Interviewer: The target is a PepSY domain-containing protein from Hyphomicrobiales, with this sequence: MPRFASIAAAAALILASPAFAQSSDPAWLDRLADQLADQEGCTVDYYVNIREGELAGRKTFEARAQCRDGRQFDAALTEPETVFTIRECGVQVC

The starting binder is a nanobody of 122 residues: AVQLQASGGGFVQPGGSLRLSCAASGFTFDESIMNWFRQAPGKEREFVSEITGRSGVTYYADSVKGRFTISRDNSKNTVYLQMNSLRAEDTATYYCAKRLLGSGPNGVYYYWGQGTQVTVSS

Modelled complex:
Amino acid sequence: MPRFASIAAAAALILASPAFAQSSDPAWLDRLADQLADQEGCTVDYYVNIREGELAGRKTFEARAQCRDGRQFDAALTEPETVFTIRECGVQVC
Amino acid sequence: AVQLQASGGGFVQPGGSLRLSCAASGFTFDESIMNWFRQAPGKEREFVSEITGRSGVTYYADSVKGRFTISRDNSKNTVYLQMNSLRAEDTATYYCAKRLLGSGPNGVYYYWGQGTQVTVSS
């Protein structure tokens, strides 16, 4: 009875690539970049130590942002707040 | 699915103007960082301009500052590039892109649209 277990024919429909580009970046990273541009004049190049967690039942978001101008900022947000707390990193501190 | 459709390219004389448009769909546009890049034949694709999400903060390559203006209309999910005082060296295929932010020095990626050709010639 086990002869026709071939399921390969359905895979051809996936090649249409209709879903090429579902955005996968978390929206909070874009919001943080927007806040850094507005508040600090920082164009975010990339993030380091991207972390999502929980503190006392509230979601937390943390990242260090690397600006194109060489500055770094630590950012943290605990829901339900909507504005990140931002601290500029010194050479010896962060 | 992310879709970016650039339009408005064409032939123009030096000193002329063009306005490029890029219609976007498939993502939360008003939160997204949007870019223009260009690529001349035989050259690397190069950064032209960037605009942040809701804050609308703009950045430009030195070669286009004062001549090009990036803008966005979040109600129409559209980003624009107004190109003034065009020069022969502005001849390129222009691409709009949605910037993705990520981890690490090489964690920045883009979703690319189809390009639109700009040709500046006498």
């Amino acid at each position: 009875m086990p002869r026709f277990a071939s399921i390969a024919a359905a895979a051809a429909l996936i090649l249409a690539s209709p879903a090429f580009a579902q955005s996968s970046d978390p929206a909070w990273l874009d919001r943080l970049a927007d806040q850094l541009a507005d508040q600090e004049g920082c164009t975010v190049d990339y993030y380091v130590n991207i972390r999502e967690g929980e503190l006392a039942g509230r979601k937390t978001f943390e990242a260090r942002a690397q600006c194109r101008d060489g500055r770094q900022f630590d950012a943290a947000l605990t829901e339900p707040e909507t504005v990140f707390t931002i601290r500029e990193c010194g050479v010896q501190v962060c | 699915a992310v879709q970016l459709q650039a339009s408005g390219g064409g032939f123009v004389q030096p000193g002329g103007s063009l306005r490029l448009s890029c219609a976007a769909s498939g993502f939360t546009f008003d939160e997204s960082i949007m870019n223009w890049f260009r690529q001349a034949p035989g050259k690397e694709r190069e950064f032209v301009s960037e605009i942040t999400g809701r804050s609308g903060v703009t950045y430009y390559a030195d070669s286009v500052k004062g001549r090009f203006t990036i803008s966005r209309d979040n109600s129409k999910n559209t980003v624009y590039l107004q190109m003034n005082s065009l020069r022969a060296e502005d001849t390129a295929t222009y691409y709009c892109a949605k910037r993705l932010l990520g981890s690490g020095p090489n964690g920045v990626y883009y979703y690319w649209g189809q390009g639109t050709q700009v040709t500046v010639s006498s």

How does it sit on the target?

Designer: All structures and binding effects here come from computation, not measurement. Numbering runs sequentially along each chain, without an antibody scheme.

The binder's CDR2 loop meets a target helix, where binder T52 and S55 hydrogen-bond to target D34. Binder Y59 bonds to target T43, and binder E50 forms a salt bridge with target R68. CDR3 follows the target's V44 to Y47 stretch, making hydrogen bonds to its backbone and resting against its tyrosines, while binder K98 pairs with target D25.

Interviewer: With that as the parent sequence, how does S32T change predicted affinity?

Designer: It holds steady. Serine and threonine at this CDR1 position both just graze target D30, so the extra methyl seems to matter little. Elsewhere, binder L101 gains a backbone hydrogen bond to target D25 and binder S103 meets target I50, but the substitution is not kept.

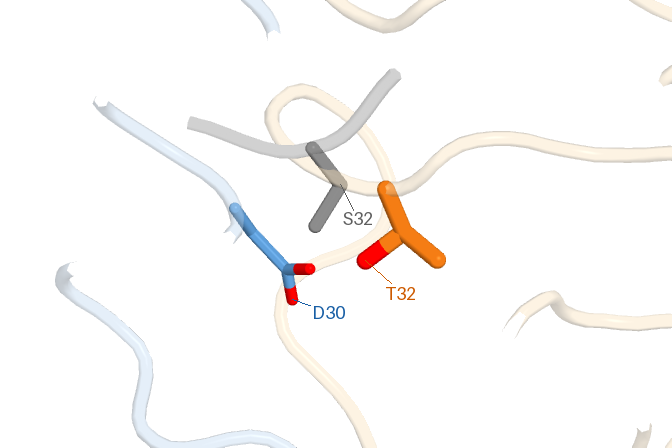
S32T beside target D30, with the old side chain gray, the new one orange and the target blue. These views use one predicted model apiece and draw its polar contacts as dashes; only those that persist from model to model count as bonds in the text.

Interviewer: Does R99N raise, lower or preserve binding?

Designer: It lowers predicted binding. In CDR3, R99 hydrogen-bonds to the backbone of target V44 and D45. Asparagine is shorter and neutral, so it may lack the reach or charge for this site, although the variant cannot be placed reliably.

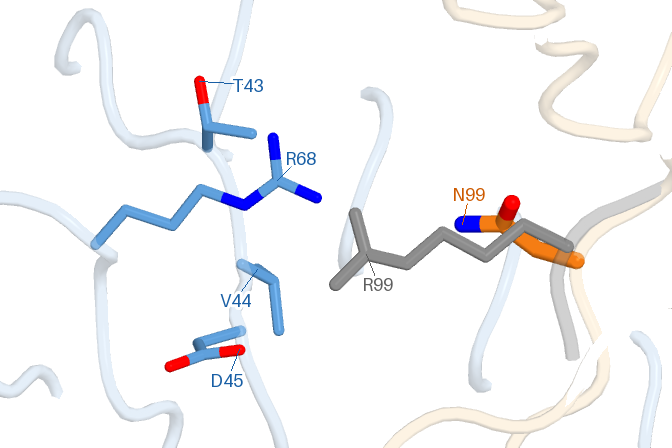
R99N laid onto the parent's pose, near target V44, D45 and R68.

Interviewer: With T52G, is binding tightened or loosened?

Designer: Loosened, by the look of the prediction. Glycine removes the CDR2 hydroxyl that bonds to target D34 and makes the backbone more flexible. Either could hurt, but there is no dependable structure to tell them apart.

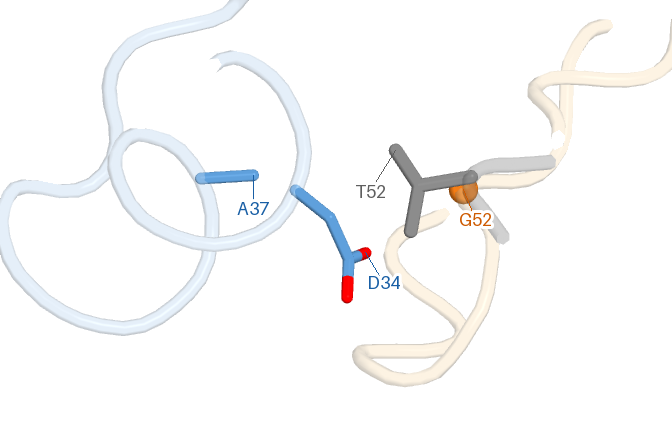
T52G with target D34 and A37.

Interviewer: What happens with G102D?

Designer: Predicted affinity falls. This CDR3 glycine makes a main-chain hydrogen bond with the backbone of target Y47. The variant's placement is uncertain, but aspartate could crowd the loop, and it brings negative charge toward target D25 and D30.

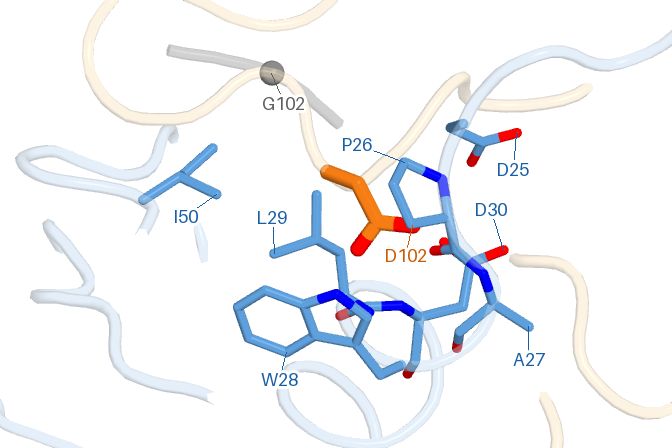
G102D laid onto the parent's pose, with target D25 through D30 and I50.

Interviewer: Which way does G53K move binding?

Designer: Down, in the prediction. G53 in CDR2 only brushes target D34. Lysine might seem a natural partner for that acid, yet no trustworthy bound arrangement emerges. The loop may need glycine's small size or backbone freedom.

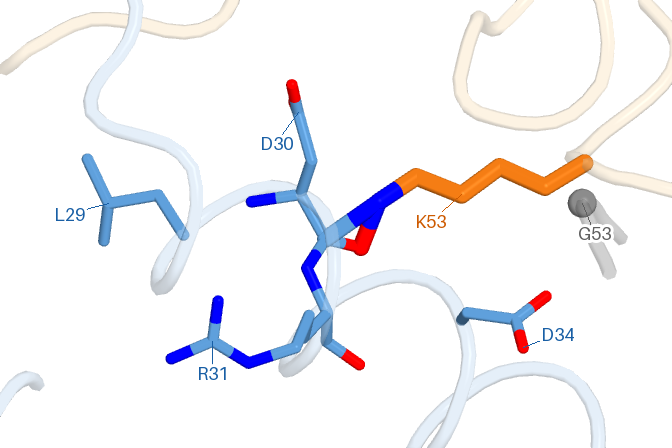
G53K with target D30, R31 and D34.

Interviewer: Does G56R tighten or loosen binding?

Designer: Seemingly neither, as modelled. This CDR2 glycine skims target D34, and arginine finds no lasting partner, which may explain why its charge adds nothing. Binder K98 switches its salt bridge from target D25 to D30. The parent sequence stays.

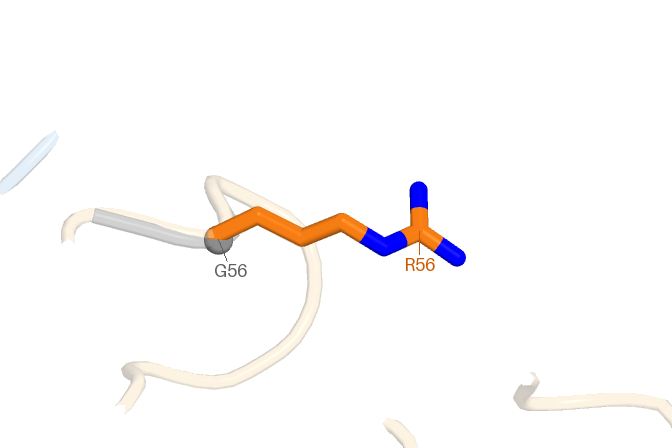
G56R with the old binder laid onto the new pose and no target residue near enough to draw.

Interviewer: How does affinity respond to L101R?

Designer: Predicted affinity falls. The CDR3 leucine lies against target Y47, a nonpolar side chain on an aromatic ring. A long, charged arginine probably suits that surface less well, though its own contacts cannot be assigned.

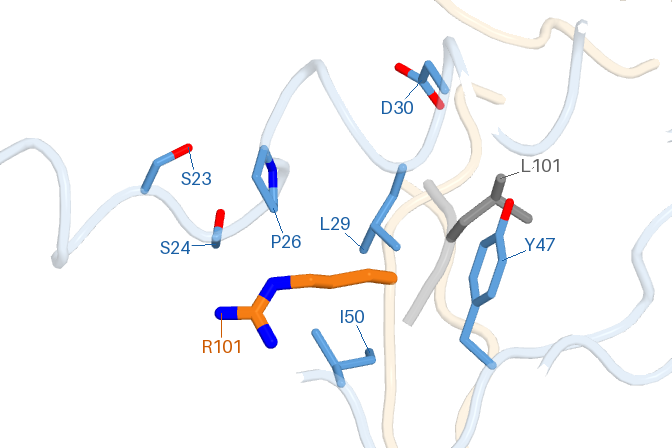
L101R with target P26, L29, Y47 and I50.

Interviewer: Does E50R raise, lower or preserve binding?

Designer: It preserves predicted binding, with the caveat that the variant's position on the target is doubtful. It replaces the CDR2 salt bridge to target R68 with a potential repulsion, so the contacts do not explain the tolerance. It is not kept.

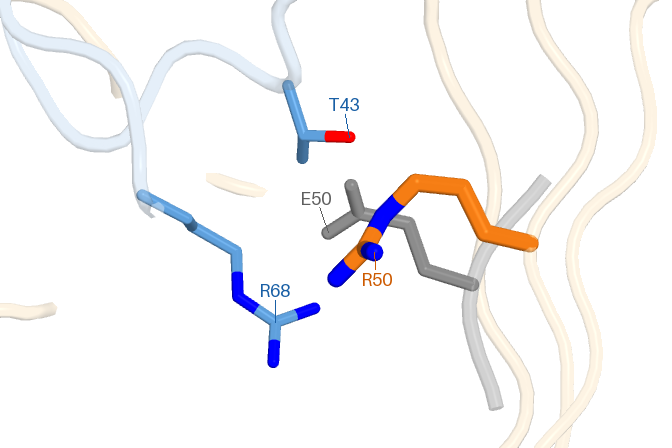
E50R with target T43 and R68.

Interviewer: And with E50D, tighter or looser?

Designer: Apparently neither, in the prediction. The shorter acid still reaches target R68 for a salt bridge, and binder G53 gains a backbone hydrogen bond to target D34. The parent sequence retains glutamate.

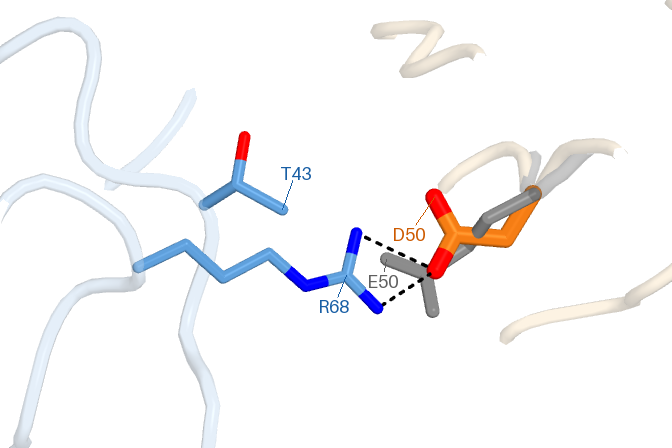
E50D with target T43 and R68.

Interviewer: What change comes from E50N?

Designer: Predicted affinity falls, and the binding geometry is unresolved. A neutral amide cannot form the salt bridge with target R68. But neither can arginine, which is tolerated here, so losing that bridge is not a sufficient explanation.

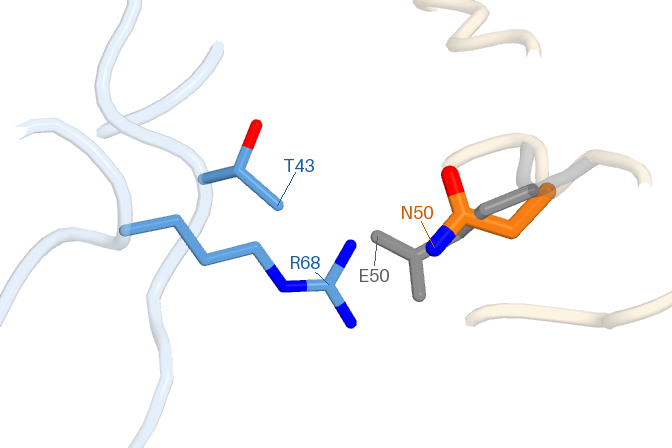
E50N laid onto the parent's pose, near target T43 and R68.

Interviewer: What does G53N do to binding?

Designer: It lowers predicted binding and leaves no reliable placement. Asparagine could in principle hydrogen-bond to target D34, which glycine hardly reaches. With both a charged and a neutral replacement faring worse, limited room or loop shape is a likelier cause than charge.

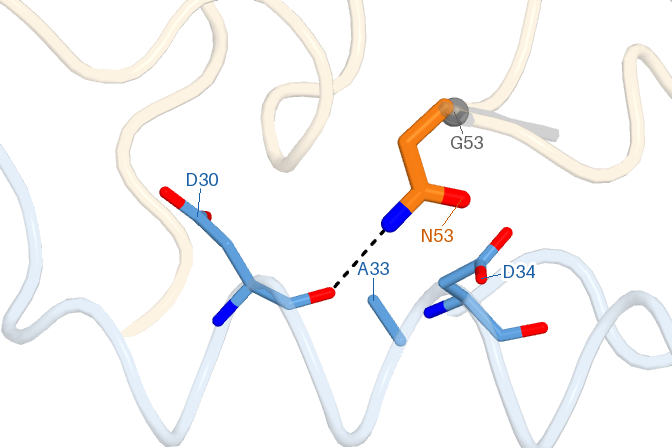
G53N with target D30, A33 and D34.

Interviewer: Is binding tightened or loosened with R99F?

Designer: Loosened, going by the prediction. Phenylalanine offers bulk, but its uncharged ring cannot donate arginine's hydrogen bonds to the backbone of target V44 and D45. Where it would sit is unclear, but size alone seems insufficient.

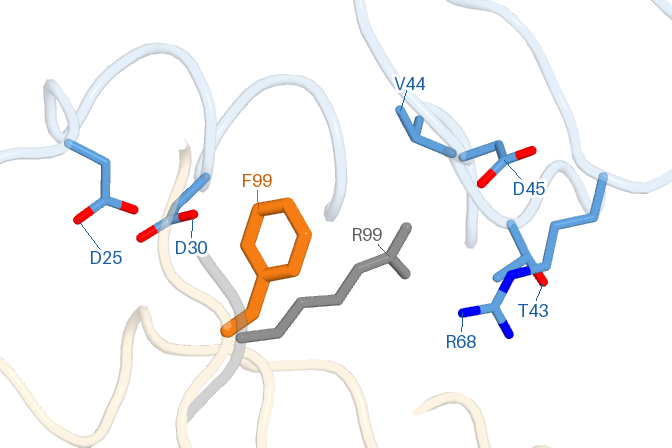
R99F laid onto the parent's pose, near target V44, D45 and R68.

Interviewer: How does R99K change things?

Designer: Predicted affinity rises, and this variant becomes the parent sequence. Lysine stays near the like-charged target R68 and gives up arginine's bonds to the target backbone. As the binder shifts, its K98 pairs with target D30, its G53 backbone bonds to target D34, and its S55 meets target D38, while its E50 loses target R68. Lysine may supply a useful positive charge while letting both loops settle better against the acidic helix.

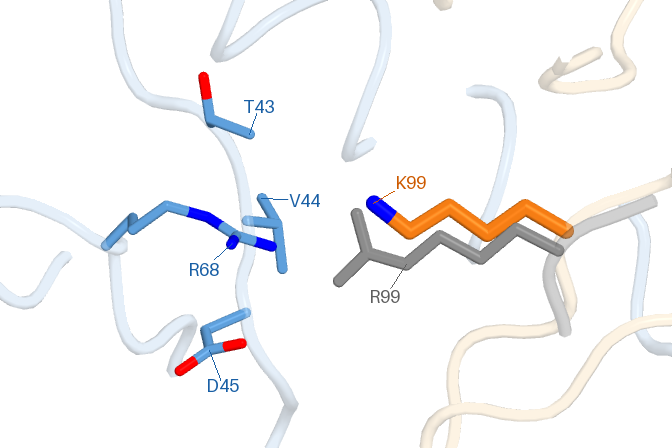
R99K with target T43, V44, D45 and R68.

Interviewer: On that parent, does S55N raise, lower or preserve binding?

Designer: It preserves predicted binding. Like serine, asparagine in this CDR2 position bonds to target D34 through both backbone and side chain and touches target D38. It also leans on D34. The binder moves, adding a bond from its R54 backbone to D34 and contact between its Y111 and target S23, without clear benefit. Serine stays.

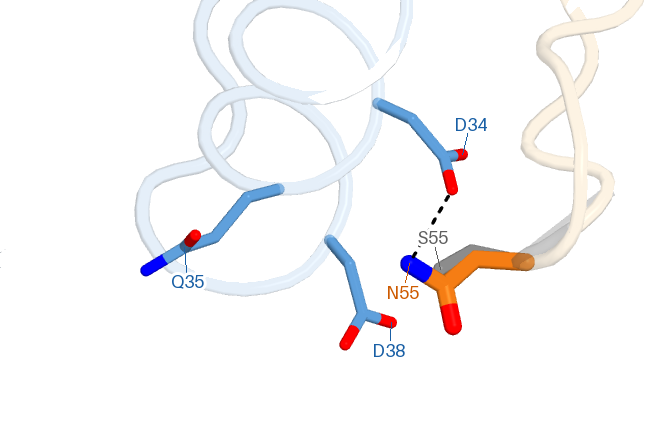
S55N with target D34, Q35 and D38.

Interviewer: With T52N, tighter or looser?

Designer: Far looser, by the prediction. In this parent, threonine both hydrogen-bonds to target D34 and nestles against it. Asparagine is polar too, but yields no credible complex. Taken with T52G, this suggests that threonine's compact, branched shape matters.

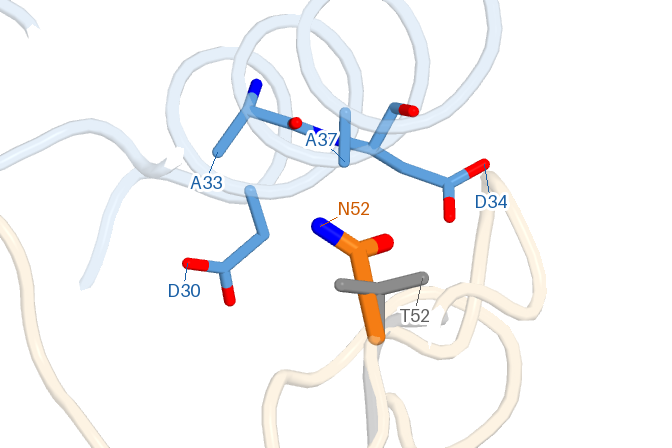
T52N laid onto the parent's pose, near target A33, D34 and A37.

Interviewer: What is the effect of S32N?

Designer: Predicted affinity falls. Asparagine, like serine, makes only glancing contact with target D30, but the binder repositions. Its E31 loses a salt bridge to target R31, its V57 leaves target D38, and its T52 rests on target A37 instead of D34. Restoring binder E50's bridge to target R68 and bringing binder V2 against target S23 apparently do not compensate, so the cost looks indirect.

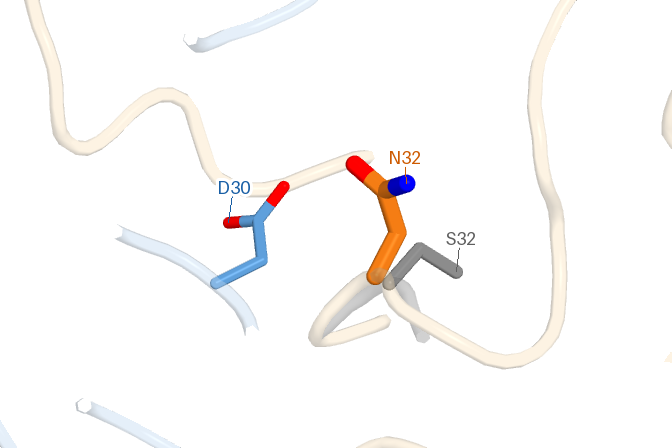
S32N beside target D30, with the old binder laid onto the new pose.

Interviewer: Does E31T raise, lower or preserve binding?

Designer: It raises predicted binding and joins R99K in the parent sequence. The CDR1 glutamate touches target R31 and forms a salt bridge with it, whereas threonine fits against target D30, R31 and D34. A small neutral residue plausibly suits those two acids better. In the shifted complex, binder R54 contacts D34 and bonds to it through the backbone, binder T52 and G53 lose their bonds to it, and binder E50 regains target R68.

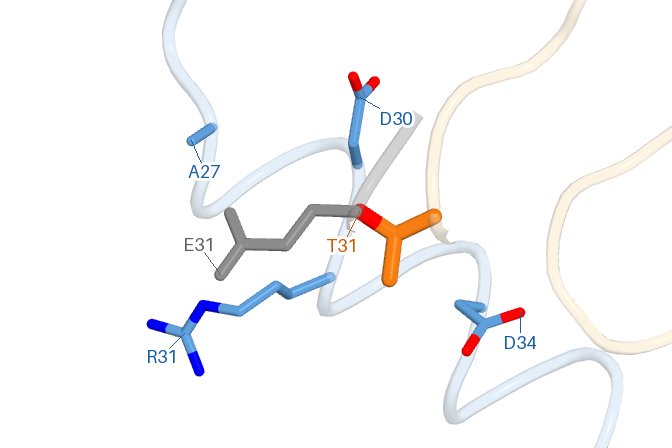
E31T with target A27, D30, R31 and D34.

Interviewer: Does R54Y tighten or loosen binding?

Designer: It loosens it, as modelled. Tyrosine keeps this CDR2 position's contacts with target D34 and adds one with target R31. But the binder moves, and its T31 loses its hold on the helix, even as its T52 and S55 gain hydrogen bonds to D34. That loss, or removing a positive charge beside acidic residues, may be responsible.

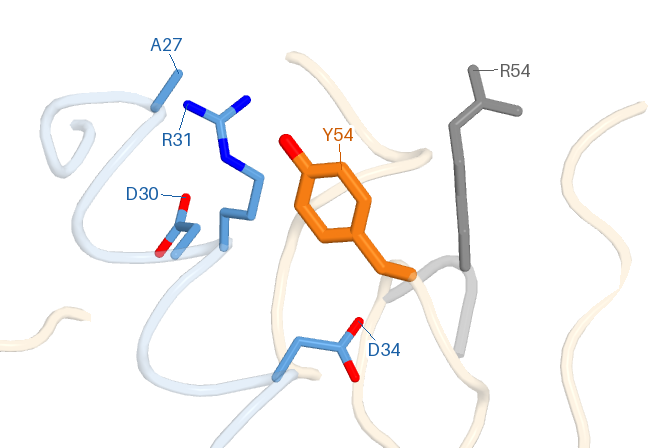
R54Y near target D30, R31 and D34, with the old binder laid onto the new pose.

Interviewer: What change results from Y111A?

Designer: Predicted affinity rises, and the substitution is kept. The CDR3 tyrosine scarcely reaches target S23, while alanine sits against target Q22. Binder framework residues V2 and W112 also gain backbone hydrogen bonds to Q22. Removing the ring probably lets this target loop come closer.

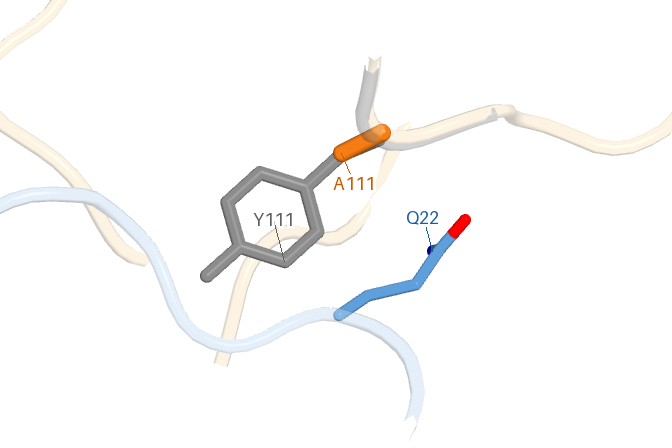
Y111A beside target Q22, with the old binder laid onto the new pose.

Interviewer: Which design is best overall?

Designer: E31T+R99K+Y111A, which is predicted to bind far better than the starting design, with a confidently modelled interface. Its sequence is: AVQLQASGGGFVQPGGSLRLSCAASGFTFDTSIMNWFRQAPGKEREFVSEITGRSGVTYYADSVKGRFTISRDNSKNTVYLQMNSLRAEDTATYYCAKKLLGSGPNGVYYAWGQGTQVTVSS

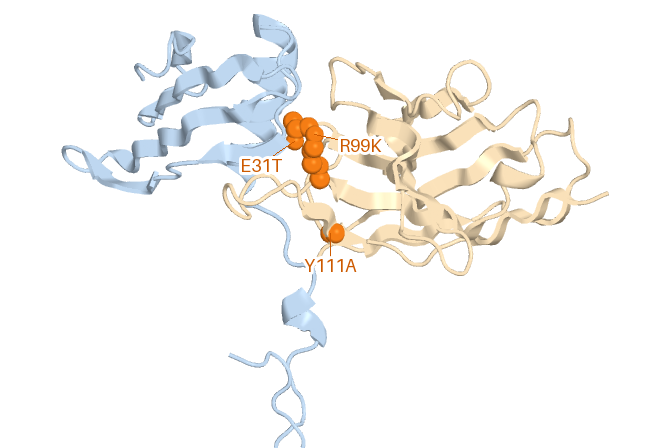
The final complex, with the target pale blue, the binder pale orange and the side chains of E31T+R99K+Y111A as orange spheres.

Interviewer: So what does this target want from a binder?

Designer: The predictions favor well-placed positive charges facing its acids. In the final complex, binder R54, K98 and K99 pair with target D34, D30 and D45 respectively. Nonpolar binder L101 and P105 cover target Y47 and Y46, supported by CDR3 hydrogen bonds to the target backbone, while binder Y59 holds target T43. Of these, binder Y59, K98 and P105 are supported by modelled contacts alone.

Elsewhere on the binder, the predictions favor compact residues: threonine at 31 and 52, glycine at 53 and 102, serine or threonine at 32, and alanine at 111. An acid at 50 pairs with target R68, though that bridge appears dispensable. They disfavor asparagine at 32, 50, 52 or 99, aromatic replacements at 54 or 99, and added bulk at 53. Charge seems to help only where it fits, so they also argue against arginine at 101 and aspartate at 102, where CDR3 lies against the target's strand.